Client: How does a binder cover an oily patch while also satisfying the charges around it? That is the problem at this site on the HTH LytTR-type domain-containing protein from Paenibacillus psychroresistens.

The target, possibly one domain of that protein, is: MRGVNLRIRALRNSKKKESFLIEEGDITHLSIHGKTVSIHIGSDEFILPTSFDDWVKCLEPLGLTQVDRNCAVINNKIRNIDLDDLKVYFVDRISHDSKYATISNARFSGLKDSLKNMLHKNKQSKLE

The starting 70-residue minibinder is: MTKEEIKDEIEEYKLAQEISEDILEQLIEARKKEKSEEEKKEIDKWIDTRKEFISGYVNKQAELIKELNQ

A model of the two together, with the target as the first chain:
Amino acid sequence: MRGVNLRIRALRNSKKKESFLIEEGDITHLSIHGKTVSIHIGSDEFILPTSFDDWVKCLEPLGLTQVDRNCAVINNKIRNIDLDDLKVYFVDRISHDSKYATISNARFSGLKDSLKNMLHKNKQSKLE
Amino acid sequence: MTKEEIKDEIEEYKLAQEISEDILEQLIEARKKEKSEEEKKEIDKWIDTRKEFISGYVNKQAELIKELNQ
């Protein structure tokens, strides 16, 4: 949402149904495990009801890339890519604890150039 | 599906409806404040998408309630 920054009510992953407002502009990626849809803000994780495909469509105006059947990344949050392990990172300095999204082998050849271009663009913007 | 699984799914769609109604309200307010005709047109698309999701969630709840009562 380029002109609109939505606040999304989401749930904590680890306990009773306490809700939280998250800022759309802070989201790094979405994932699904089983039936649980997760919204990620860096290392923080929240859950959303219903289907992953609905939320991908909802957040599409932010610019996102589905890197796996079960995972989509927000394009302007990509900070690093490990091309050997096919991992997208959201921090400049990768550590063992850094969160990542895995690019499926099936999708990588079709996504490789676009992901590299997004990474280059994002790194240039931060320096500016 | 077990009856408990059906009940859980109804609650999931009810929450999805509530969250989508929250988003819709924000979009309607953003539309009111927007002066750019191009941006209004984009917000209208996002509003239409949200209304479609809400309608789908309402319909799915009705289907599940019917199934629960069989």

Consultant: It uses two helices. The first runs along target V4, L6, R9, P49 and W55, and the second faces target D54, K57, C58 and P61. All structures and binding changes here are computed predictions, not measurements. Swaps are always in the binder, and each design is compared with the parent, the best so far.

Client: Binder E18 forms a salt bridge with target R9, and binder R50 rests on target C58. Does E18D+R50E strengthen or weaken the complex?

Consultant: It is predicted to weaken it greatly, leaving no reliable binding arrangement. The shorter aspartate may miss R9, and the new glutamate may repel target D54, but the effects can't be separated.

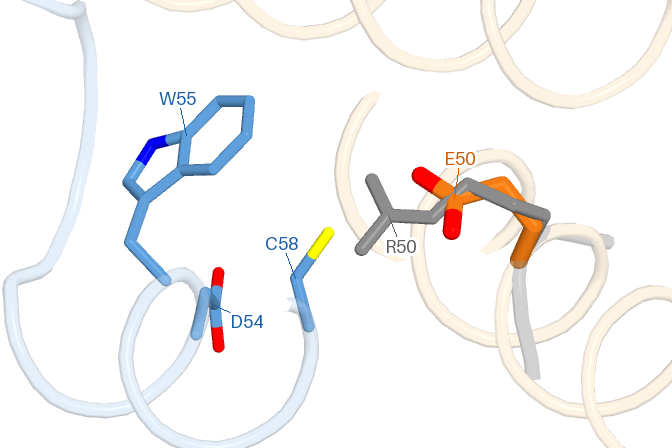
R50E is overlaid on the parent's pose near target D54, W55 and C58, with the old side chain gray, the new orange and target residues blue. Dashes in these pictures mark polar contacts in a single prediction; some don't hold up in repeat predictions, and the text doesn't count them.

Client: Binder L15 touches target L11 and P49, while binder I19 sits among target R9, P49 and W55. Imagine L15S+I19F. How would affinity compare?

Consultant: Expected affinity is far lower, and the binder can't be placed with confidence. Serine gives up a nonpolar surface, while phenylalanine may be too large for its space.

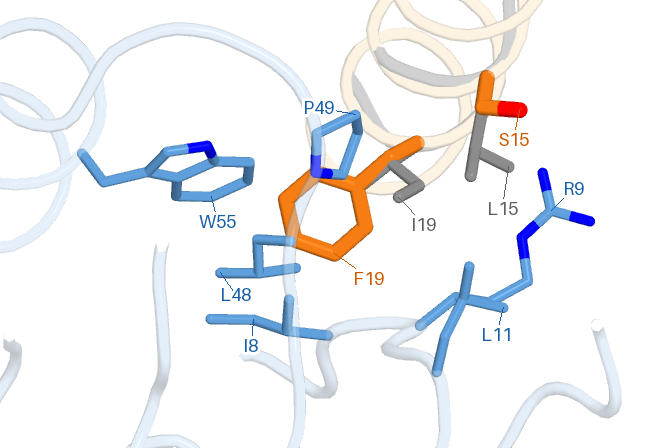
L15S+I19F is overlaid on the parent's pose beside target R9, L11, P49 and W55.

Client: On the second helix, F53 lies against target D54 and K57. Does F53W make a better or worse binder?

Consultant: A worse one, by prediction. Tryptophan keeps those partners and adds target C58, but binder Y57 loses its hydrogen bond to target T50. The bigger ring may nudge the helix out of place.

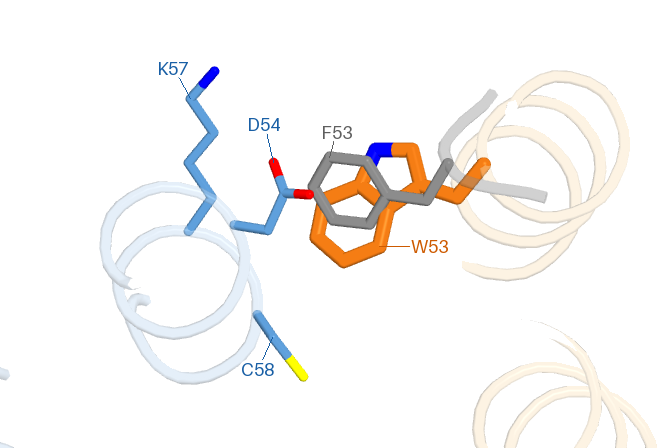
F53W is shown with target D54, K57 and C58.

Client: Does I19E+R50F weaken binding? It replaces the isoleucine against target R9, P49 and W55, and the arginine against target C58.

Consultant: Yes, modelled binding is much weaker, with no dependable pose. Burying a charge against proline and tryptophan is plausibly costly, though the phenylalanine could contribute too.

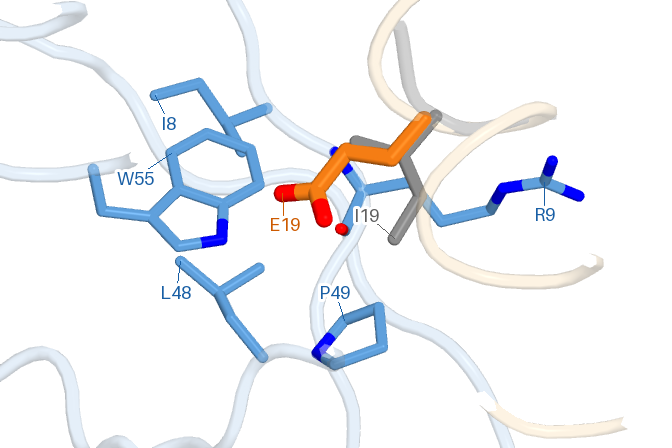
I19E is overlaid on the parent's pose near target R9, P49 and W55.

Client: A30, late in the first helix, touches target V4. Would A30V hurt how the binder sticks?

Consultant: No real effect is predicted, so the parent stays. Valine still meets V4, and binder I23 picks up target I8. There seems to be room here, but little reward for filling it.

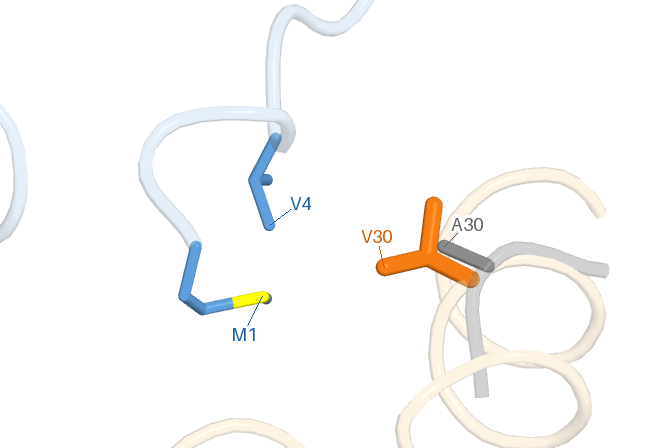
A30V is shown with target M1 and V4.

Client: Binder D22 pairs with target R9, and binder F53 leans on target D54 and K57. What would you anticipate from D22K+F53H?

Consultant: A steep decline in predicted binding, and no trustworthy pose. Lysine beside R9 probably turns attraction into repulsion, although histidine's share is unknown.

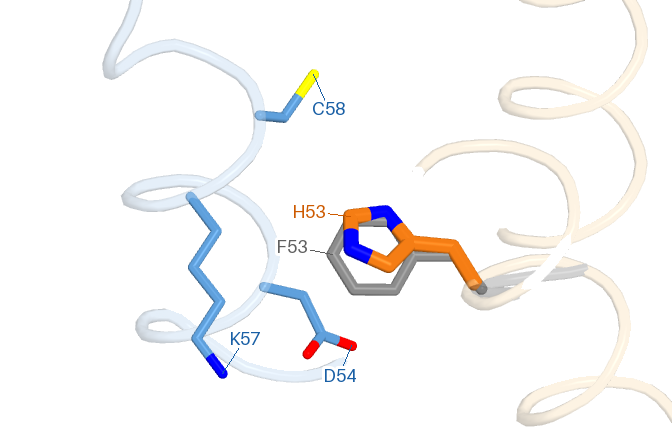
F53H is overlaid on the parent's pose beside target D54, K57 and C58.

Client: Take that same ring against target D54 and K57. Does F53P strengthen or weaken the complex?

Consultant: It strengthens the modelled complex, and this becomes the parent. Proline makes no lasting target contact, but binder W46 gains target L6 and a hydrogen bond to the C58 backbone, and binder E42 reaches target M1. Binder A30 leaves target V4, and binder Y57 loses its hydrogen bond to target T50. Proline usually strains a helix, so perhaps a bend, or simply removing the ring, lets W46 settle closer.

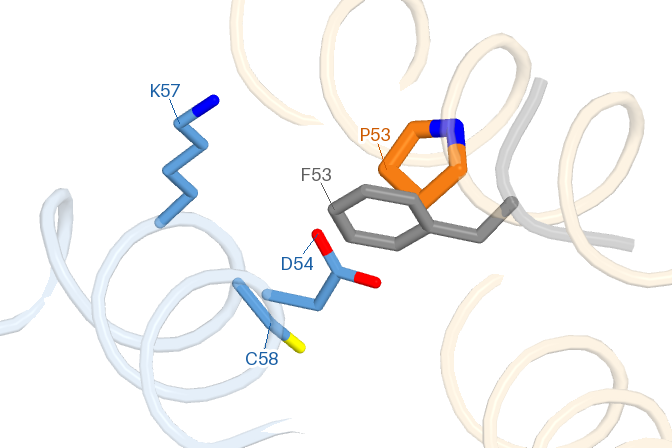
F53P is shown with target D54, K57 and C58.

Client: Binder Y13 touches target T50, and binder I19 still meets target R9, P49 and W55. How would affinity compare with Y13I+I19W?

Consultant: It is computed to be far lower, with no convincing docked arrangement. Tryptophan may overcrowd a space suited to isoleucine, but losing the tyrosine could also matter.

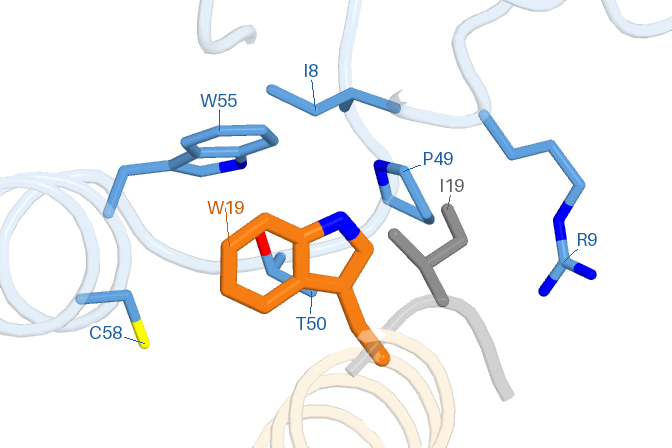
I19W is shown with target R9, P49, T50 and W55.

Client: Binder D22 bridges to target R9, and binder E42 now contacts target M1. Is D22E+E42K a better or worse binder?

Consultant: Better, as predicted, and both swaps carry forward. E22 keeps the salt bridge, K42 has no consistent partner, and binder A30 regains target V4. Glutamate's extra carbon may allow a more relaxed reach to R9, though neither swap is assessed alone.

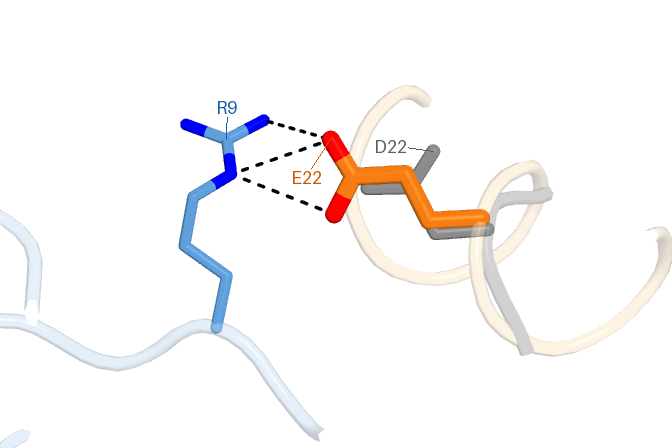
D22E is shown with target R9.

Client: Binder Y13 now only grazes target T50, while binder L15 rests on target L11 and P49. Does Y13W+L15W weaken binding?

Consultant: Yes, predicted binding is far weaker. Yet W13 lies against target T50, and W15 spreads over target L11, I47, L48 and P49. These contacts don't explain the drop; covering more surface need not mean fitting better.

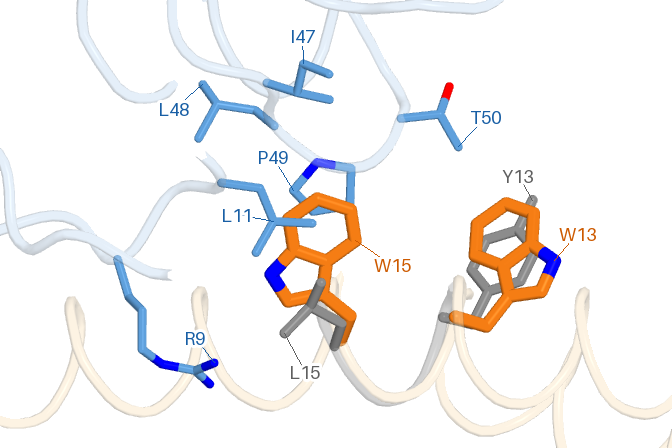
Y13W+L15W is shown with target L11, I47, L48, P49 and T50.

Client: Binder R50 touches target C58 and hydrogen-bonds to the D54 backbone, while binder P53 lacks a stable partner. Would R50L+P53Q hurt?

Consultant: No, it is expected to help, and it becomes the parent. L50 keeps the C58 contact, while Q53 meets D54 and takes over the backbone hydrogen bond. Binder T49 gains target K57, and binder I43 leaves target V4. The pair may divide arginine's work, with leucine supplying the oily surface and glutamine the polar group.

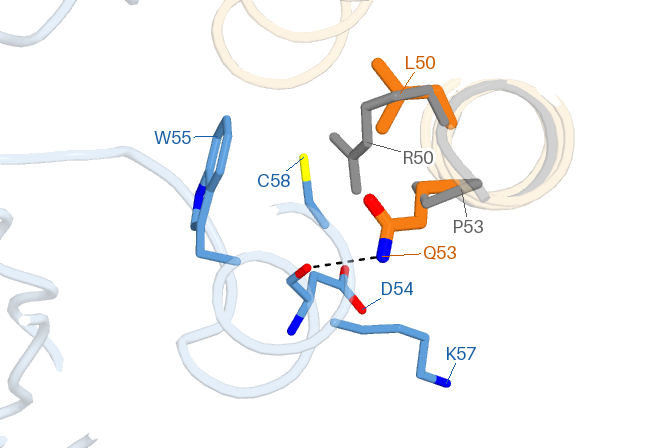
R50L+P53Q is shown with target D54, W55, K57 and C58.

Client: S20, in the first helix, just brushes target W55. What would you anticipate from S20R?

Consultant: Essentially no change in computed binding, so it isn't kept. Arginine lies against W55 and binder W46 gains target R2, but binder K42 and W46 lose target M1, and binder Q26 loses its packing against target R7. The gains and losses may cancel.

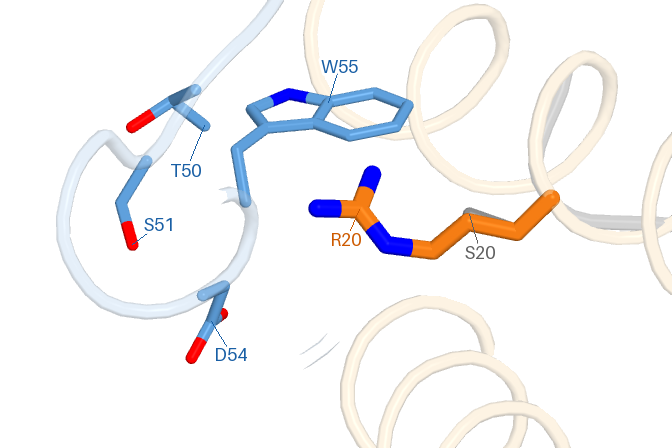
S20R is shown with target T50, S51, D54 and W55.

Client: In this parent, Y13 contacts target T50 and A16 contacts target P49. Does Y13N+A16E strengthen or weaken the complex?

Consultant: It weakens it sharply in the prediction. N13 holds no contact, while E16 meets P49 and T50. Binder E12 loses target P49 and its hydrogen bond to the T50 backbone, and binder L15 loses target L11. A long, charged replacement for alanine may pry this stretch away, though the asparagine could share responsibility.

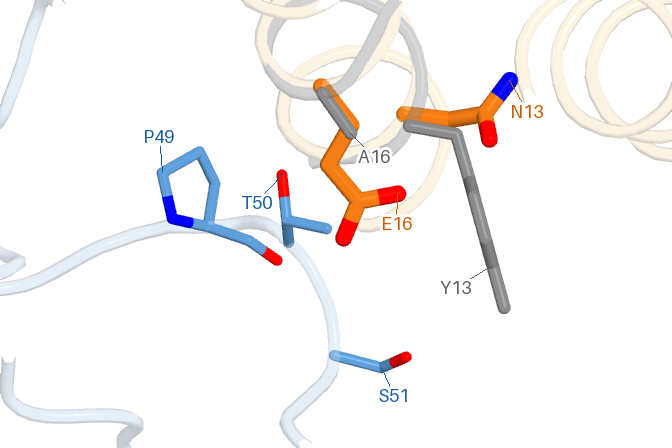
Y13N+A16E is shown with target P49, T50 and S51.

Client: Binder E18 pairs with target R9. Binder Q26 lies along target L6 and R7, hydrogen-bonding to the R7 backbone. Imagine E18N+Q26F: how would affinity compare?

Consultant: Predicted affinity is much lower. N18 has no steady partner, and F26 keeps only L6. Binder Q53 loses its backbone bond to target D54, although binder L15 reaches target K16 and binder Y57 bonds to target T50. Asparagine lacks the charge and phenylalanine the amide, so either lost polar link could account for it.

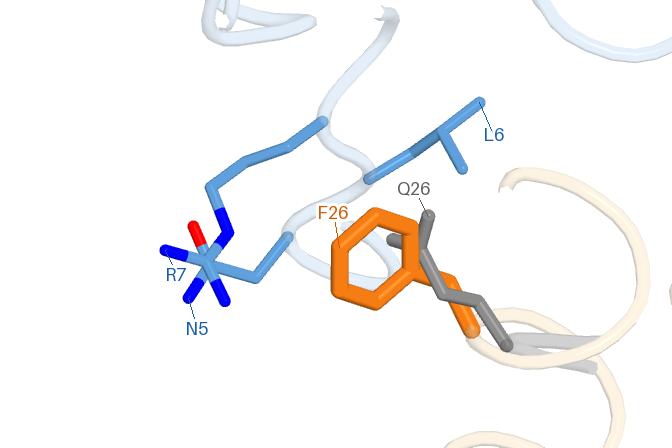
Q26F is shown with target N5, L6 and R7.

Client: Binder E22 bridges to target R9, and binder I23 nestles among target L6, I8 and W55. Does E22K+I23N make a better or worse binder?

Consultant: A far worse one is predicted, and the pose shifts. K22 sits against the like-charged R9, while N23 touches I8 and R9 and bonds to the R9 backbone. Binder E18 loses its salt bridge, and binder E12 its links to target P49 and T50. New bonds from binder E34 and E39 to target G3 and R2 apparently can't offset the repulsion and lost nonpolar packing.

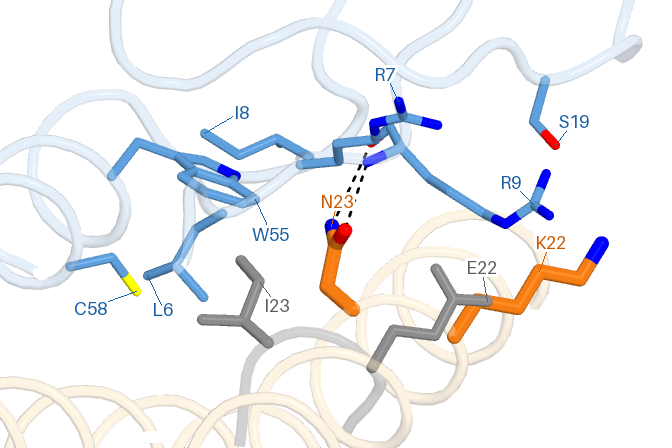
E22K+I23N is shown with target L6, I8, R9 and W55.

Client: Binder S20 skims target W55, and in this parent K42 touches target M1. Does S20N+K42E weaken binding?

Consultant: No, modelled binding is about unchanged, and the parent stays. N20 lightly brushes target W55 and C58, and E42 has no regular contact. Binder E52 gains a salt bridge to target K57, and binder Y57 a hydrogen bond to target T50. Unless the swaps offset each other, the charge at binder position 42 matters little.

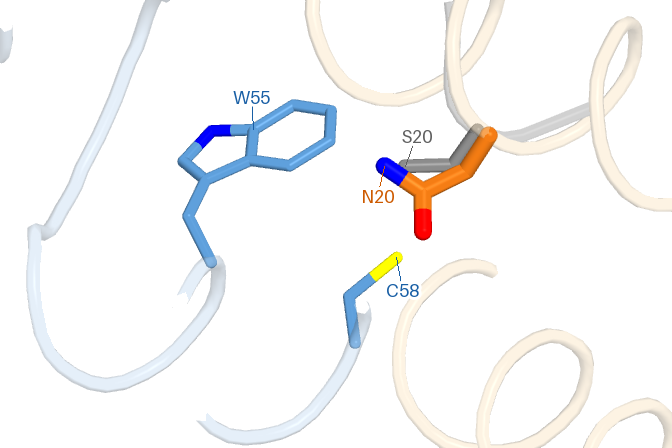
S20N is shown with target W55 and C58.

Client: Which design comes out best overall?

Consultant: The one carrying D22E+E42K+R50L+F53Q relative to the start. Its predicted binding is far better than the starting design's, and its interface is modelled with confidence.

Its sequence is: MTKEEIKDEIEEYKLAQEISEEILEQLIEARKKEKSEEEKKKIDKWIDTLKEQISGYVNKQAELIKELNQ

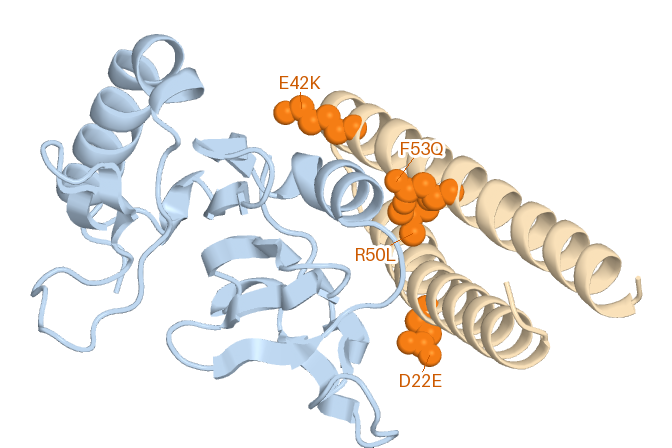
The whole final complex shows the target in pale blue, the binder in pale orange and the side chains of D22E+E42K+R50L+F53Q as orange spheres.

Client: So what does this target want from a binder?

Consultant: On the first helix, the predictions favor modestly sized nonpolar side chains: L15, A16, I19, I23 and L27, covering target L6, I8, L11, P49 and W55. Beside them, they favor acids at binder positions 18 and 22 for target R9, with binder E12 and Q26 hydrogen-bonding to the target backbone at T50 and R7.

On the second helix, they favor W46 spread across target M1, V4, L6, P61 and L62, leucine at 50 against target C58, and hydrogen-bonding Q53 and Y57 facing target D54. Binder positions 20, 30 and 42 appear tolerant.

They argue against a bulky aromatic at binder position 53. Less certainly, since these swaps come in pairs, they also disfavor large rings at 15 or 19, charge at 16 or 19, a polar residue at 23, lysine at 22, and giving up the glutamate at 18 or the amide at 26.